The target was a histone family DNA-binding protein from Myxococcota.

Its sequence: MTKQELIDRVYAKYGKPANLTKKAVGDIIGGVFEELSDYFVKEKVTKKLTPRFTFPGFGTFTKKHREARKGRHPQTGAEITIGATDTLTFSIGSDLKATMNERSS

The site combined a helical stretch, carrying both hydrophobic and acidic side chains, with a neighbouring strand and its flanking loops. Against it lay the first and third helices of an 84-residue minibinder.

The starting binder: MSEKERREIEKELVMLLIRLVVARLMVRGKGKDSPKTRRFLNNLERALKRMKRRLEKMDQDDEDVQGFMQFVDFMLSKVKKLKS

All structures and outcomes here were computed, so every statement about binding is a prediction drawn from a modelled interface, not a measurement. Each mutant carried substitutions in the binder and was compared with the template, meaning the best design up to that point.

## Mutant 1

Let's begin with Leu25Asn, Asp64Lys and Phe71Ile, made together. In the template, Leu25 on helix 1 rested against target Asp27. On helix 3, Asp64 formed a salt bridge with target Arg52, and Phe71 lay against target Tyr39 and Phe53.

This mutant was far less likely to bind, by the model, which could not place it reliably. A lysine facing an arginine might repel it, and the other substitutions gave up hydrophobic surface, but their effects could not be separated.

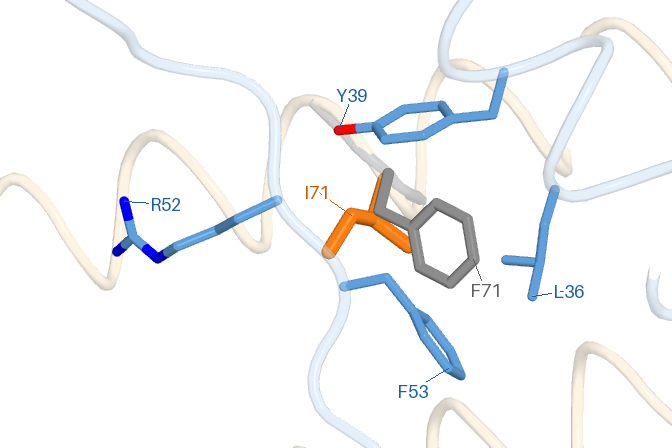
Phe71Ile overlaid on the template's pose near target Leu36, Tyr39, Arg52 and Phe53, with the old side chain gray, the new one orange and target residues blue. Here and below, any dashes link polar atoms that lie close in one sampled model; only those that persist from model to model count as bonds in the text.

## Mutant 2

Lys78His altered a helix 3 lysine that formed salt bridges with the target's Glu35 and Asp38.

Predicted binding was far weaker, and no dependable pose emerged. Histidine is shorter and mostly uncharged at neutral pH, so it probably could not serve this acidic patch.

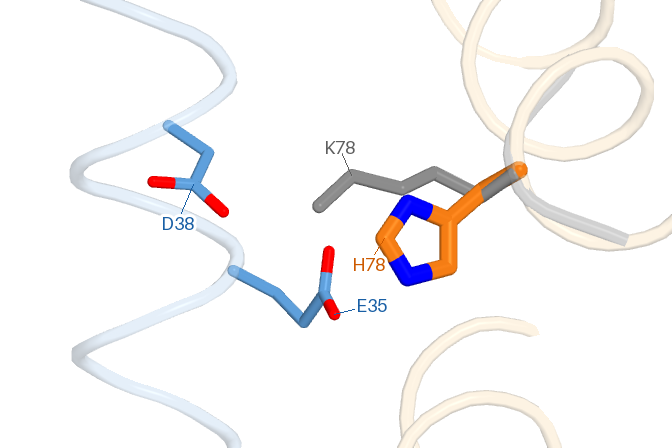
Lys78His overlaid on the template's pose beside target Glu35 and Asp38.

## Mutant 3

Leu17Asn took us to the middle of helix 1, where the leucine nestled against target Glu35, Leu36 and Phe53.

The model judged binding much less likely and found no convincing arrangement. Burying an amide among hydrophobic side chains costs it hydrogen bonds to water, a plausible reason for the loss.

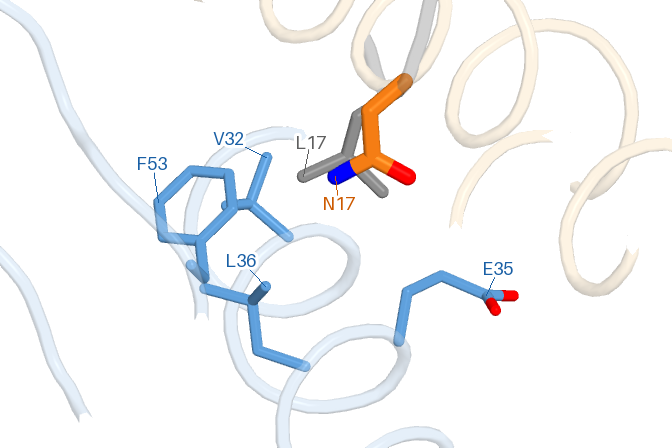
Leu17Asn overlaid on the template's pose among target Val32, Glu35, Leu36 and Phe53.

## Mutant 4

Earlier in the same helix, Glu10Phe replaced a glutamate lying against the target's Thr54 and Pro56.

The mutant was predicted to bind far more weakly, and its position was uncertain. Aromatic rings often stack well on proline, but this one may have been too bulky for the space.

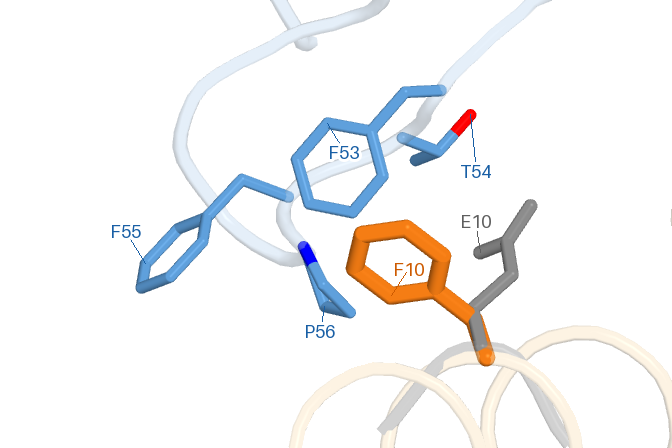
Glu10Phe overlaid on the template's pose near target Phe53, Thr54, Phe55 and Pro56.

## Mutant 5

Gln66Ile changed a helix 3 residue that only grazed Lys48 and Leu49 in a target loop.

This design was predicted to bind more tightly, and it became the template. Ile66 settled against target Leu49, although the binder's Gln70 lost its hydrogen bond to target Tyr39. Giving the loop's leucine a hydrophobic partner apparently outweighed that loss.

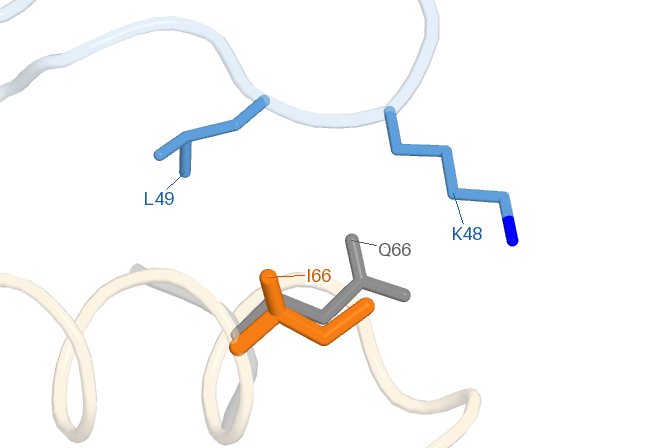
Gln66Ile beside target Lys48 and Leu49.

## Mutant 6

Glu10Gln exchanged the acid next to target Thr54 and Pro56 for an amide of nearly the same shape.

By the model, binding became far less likely. Yet Gln10 touched the same target residues, so the contacts did not explain the result. The lost negative charge may have mattered in these surroundings.

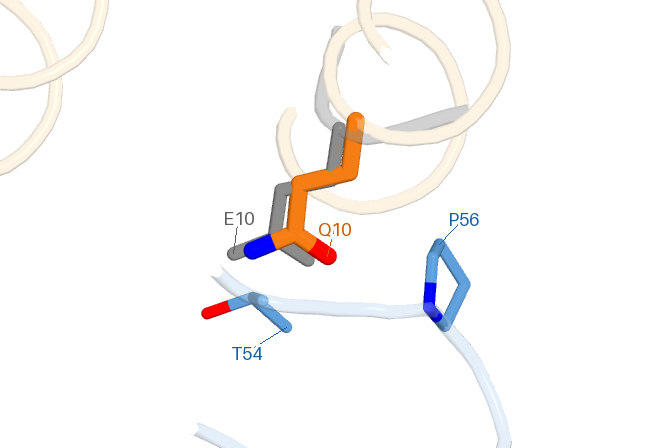
Glu10Gln beside target Thr54 and Pro56.

## Mutant 7

Arg24Lys kept a positive charge on helix 1, where the arginine formed salt bridges with target Glu34 and Glu35.

Predicted binding hardly moved, and the template stayed. Lys24 paired with Glu35 alone, suggesting that the link to Glu34 added little.

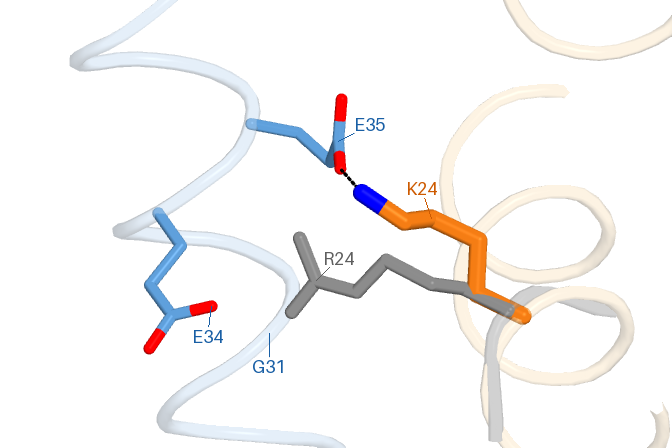
Arg24Lys near target Gly31, Glu34 and Glu35.

## Mutant 8

Leu17Ile put an isomer in place of the leucine touching target Glu35, Leu36 and Phe53.

The model predicted weaker binding. Ile17 kept Glu35 and Leu36 but no longer reached Phe53. Isoleucine branches closer to the backbone, so the pocket seemed to need leucine's shape as well as its hydrophobicity.

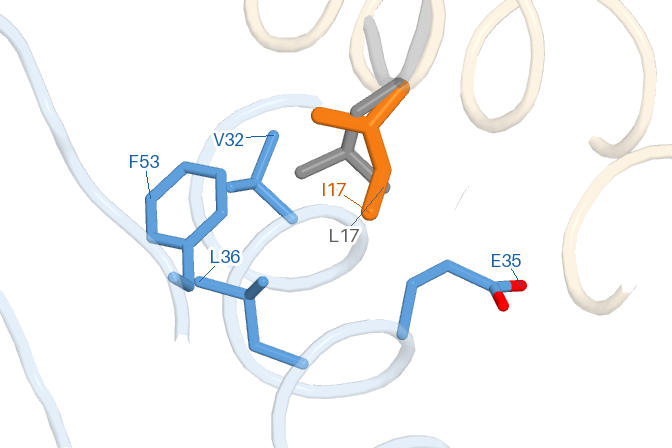
Leu17Ile among target Val32, Glu35, Leu36 and Phe53.

## Mutant 9

Gly67Asn added a side chain on helix 3, where the glycine had made only glancing contact with target Tyr39 and Leu49.

Tighter binding was predicted, and Asn67 joined Ile66 in the template. The asparagine lay against target Arg52, probably filling an empty space with a group suited to that polar neighbourhood. Replacing glycine may also have steadied the helix.

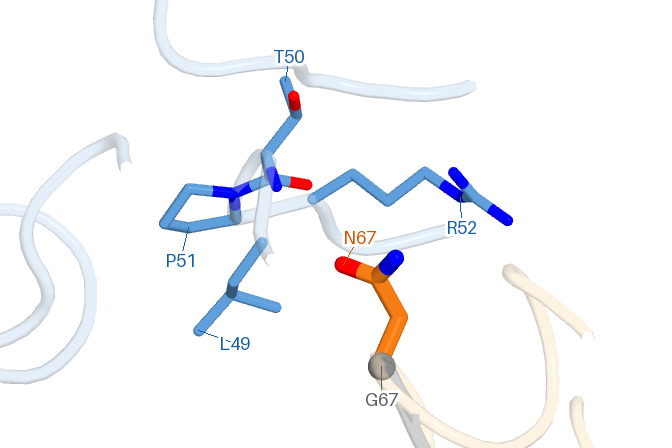
Gly67Asn near target Leu49, Thr50, Pro51 and Arg52.

## Mutant 10

Asp64Trp placed a large aromatic residue where the aspartate had formed its salt bridge with target Arg52.

This mutant was much less likely to bind, by the model. Trp64 found no lasting partner on the target, though the binder's Arg7 picked up contact with target Pro56. The lost charge pair, the awkward bulk, or both could have been responsible.

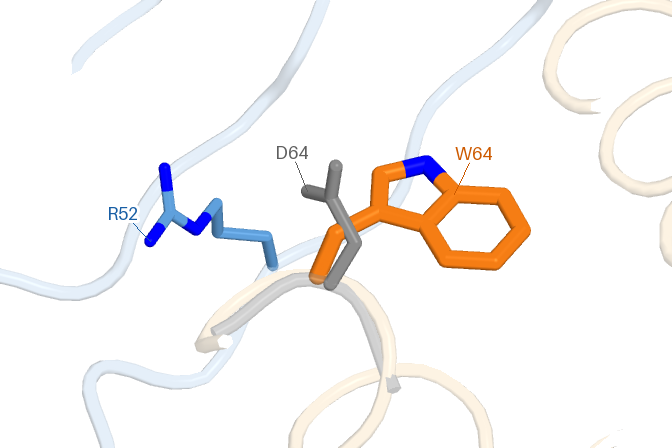
Asp64Trp beside target Arg52.

## Mutant 11

Leu17Gln, Ile66Asp and Phe71Val came together. Leu17 had touched target Glu35, Leu36 and Phe53, Ile66 had touched target Leu49, and Phe71 had touched target Tyr39 and Phe53.

The prediction was for far weaker binding, with no trustworthy pose. Each substitution shrank a hydrophobic contact or made it polar. The result echoed Leu17Asn, but could not be pinned on any one position.

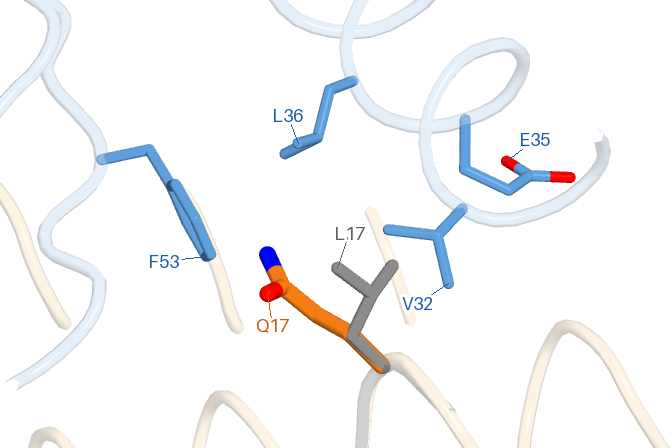
Leu17Gln overlaid on the template's pose among target Val32, Glu35, Leu36 and Phe53.

## Mutant 12

Next came Glu10Gln, Lys11Glu and Gln70Ser. Glu10 had rested on target Thr54 and Pro56, and Lys11 on Pro56. On helix 3, Gln70 had hydrogen-bonded to target Glu43 while lying against it and target Leu49.

The combination was predicted to bind more tightly, and all three substitutions entered the template. Gln10 and Glu11 kept their predecessors' contacts, while Ser70 hydrogen-bonded to both Tyr39 and Glu43 and still touched Leu49. Elsewhere on the binder, Arg7 met target Pro56, Asn67 gained a hydrogen bond to the backbone of target Thr50, and Phe71 reached target Leu36.

Now recall how Glu10Gln had fared alone. Perhaps Glu11 restored the local negative charge, or the smaller serine let helix 3 sit closer; this mutant could not tell us which.

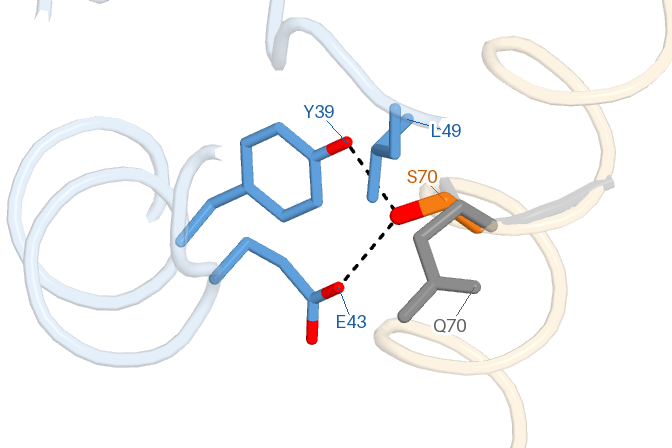
Gln70Ser among target Tyr39, Glu43 and Leu49.

## Mutant 13

Leu17Glu, Leu25Arg and Phe74Tyr spanned both contact helices. Leu17 had sat against target Glu35, Leu36 and Phe53, Leu25 against target Asp27, and Phe74 against target Asp38, Tyr39 and Lys42.

The model found binding far less likely and settled on no credible pose. A buried acid at position 17, next to the target's Glu35, was the natural suspect, though the other substitutions were never tested alone.

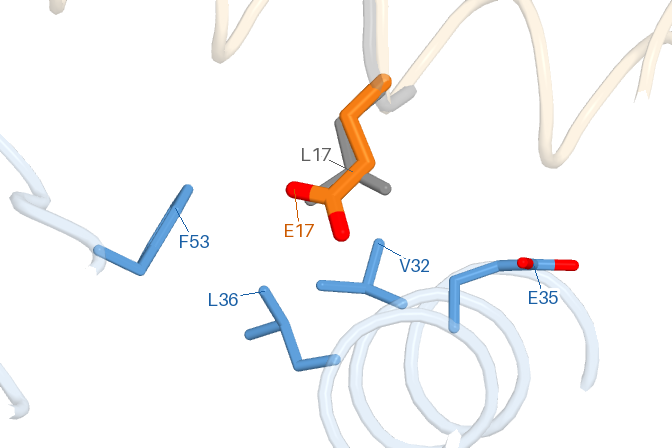
Leu17Glu overlaid on the template's pose among target Val32, Glu35, Leu36 and Phe53.

## Mutant 14

Asp64Ala, Ile66Leu and Phe71Gln all fell on helix 3. Their predecessors had supplied, respectively, the salt bridge to target Arg52, the contact with target Leu49, and the packing against target Leu36, Tyr39 and Phe53.

Predicted binding was about the same, so the template was kept. Ala64 had no stable target contact, and Leu66 only brushed Lys48 and Leu49. Gln71 still touched Tyr39 and hydrogen-bonded to the backbone of Arg52, while the binder's Glu63 bonded to the backbone of target Thr50. Meanwhile, binder Asn67 lost a hydrogen bond to Arg52's backbone, binder Ser70 left Leu49, and binder Arg24 stopped packing against target Glu35.

The new backbone bonds may have offset the losses. At least in this combination, neither Asp64 nor Phe71 was indispensable, hinting that bulk had contributed to the Asp64Trp result.

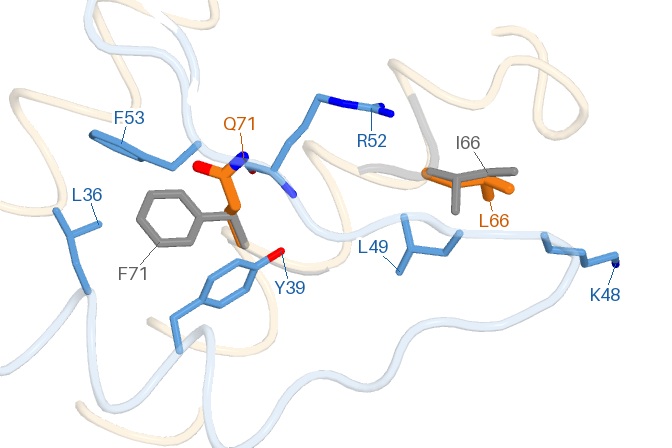
Phe71Gln and Ile66Leu near target Leu36, Tyr39, Lys48, Leu49, Arg52 and Phe53.

## Mutant 15

Arg7Val shortened a residue near the start of helix 1 that touched target Pro56 and formed a salt bridge with target Asp95.

The mutant was about as likely to bind, by the model, and was not carried forward. Val7 scarcely reached Pro56, and the salt bridge was gone. That pair presumably lay exposed to water, where charges contribute little.

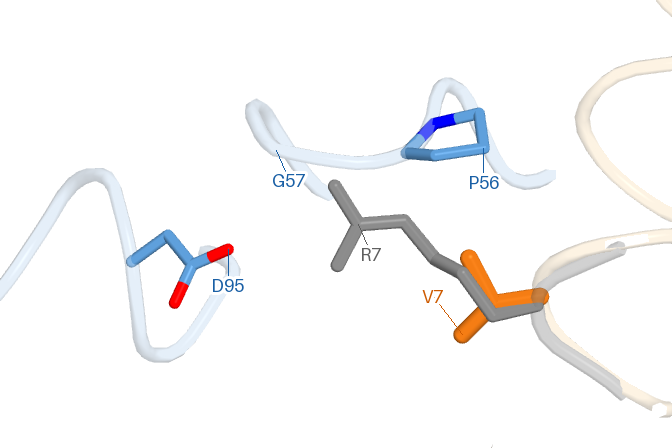
Arg7Val near target Pro56, Gly57 and Asp95.

## Mutant 16

Arg24Lys was tried on the current template, where the arginine paired with target Glu34 and Glu35 and also packed against the latter.

Once more, predicted binding was essentially unchanged, and the arginine stayed. Lys24 held the salt bridge to Glu35, and the binder's Ile66 gained contact with target Lys48. Either positive side chain seemed adequate.

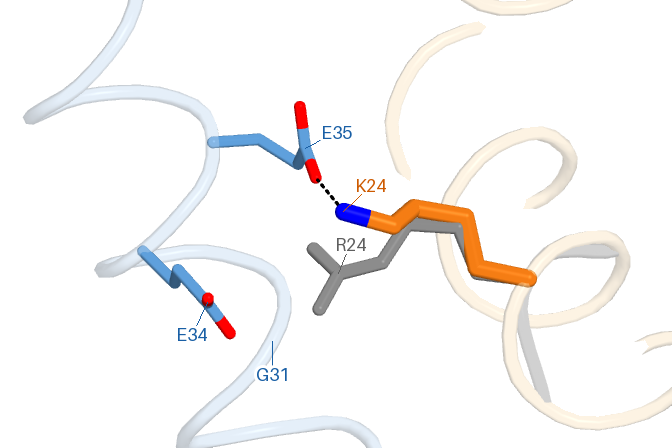
Arg24Lys near target Gly31, Glu34 and Glu35.

## Mutant 17

Val21Tyr enlarged a helix 1 residue that fitted against target Ile28, Gly31 and Val32.

Much weaker binding was predicted. Tyr21 touched Ile28 and Gly31 and spread to target Asp27 and Glu35, but lost Val32. Other binder residues lost packing too: Val22 against Ile28, Leu25 against Asp27, and Lys78 against Glu35. The target's glycine left room for a close approach, and the large ring probably wedged the helices apart.

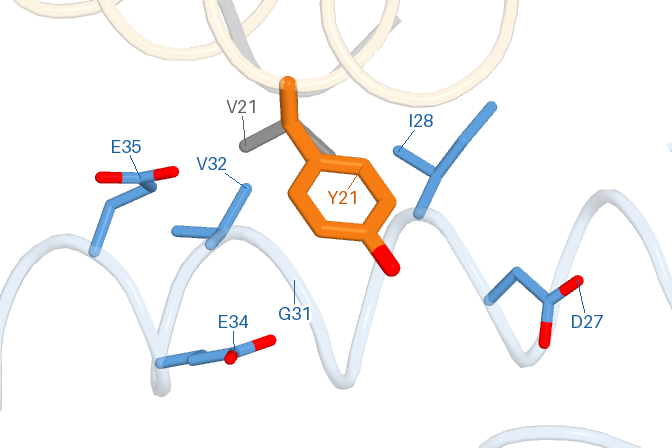
Val21Tyr among target Asp27, Ile28, Gly31, Val32, Glu34 and Glu35.

The best design overall was therefore mutant 12, carrying Glu10Gln, Lys11Glu, Gln66Ile, Gly67Asn and Gln70Ser. It was predicted to bind far more tightly than the starting binder, with a confidently modelled interface.

Its sequence: MSEKERREIQEELVMLLIRLVVARLMVRGKGKDSPKTRRFLNNLERALKRMKRRLEKMDQDDEDVINFMSFVDFMLSKVKKLKS

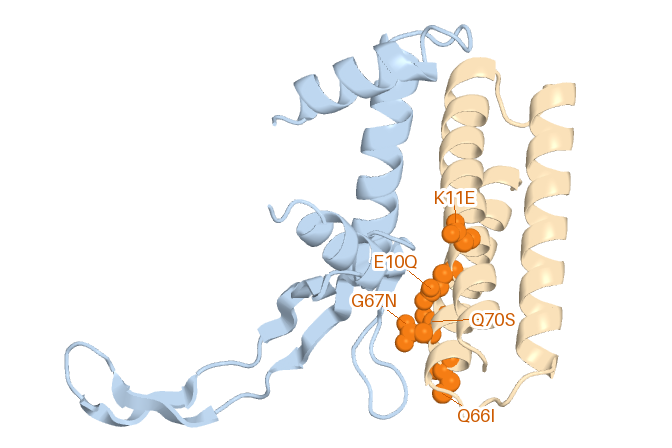
The final complex, with the target pale blue, the binder pale orange and the side chains that differ from the start shown as orange spheres.

So what did this target want? The predictions favored a closely fitted hydrophobic centre, with leucine at binder position 17 reaching target Leu36 and Phe53, and a compact valine at 21 over target Gly31. Binder Val14, Phe71 and Phe74 extended that packing, though their individual contributions were not isolated. Facing the target's acidic helix, the model favored lysine at 78 and accepted either arginine or lysine at 24.

The predicted gains centred on helix 3, beside the target's loops and strand: isoleucine at 66 against Leu49, asparagine at 67 beside Thr50 and Arg52, and, as part of a combination, serine at 70 bonding to Tyr39 and Glu43. Near target Pro56, the favored designs kept an acid at binder position 10 or 11, while position 7 tolerated losing its charge.

The predictions argued against polar or differently branched residues at 17, histidine at 78, and bulky aromatics at 10, 21 or 64.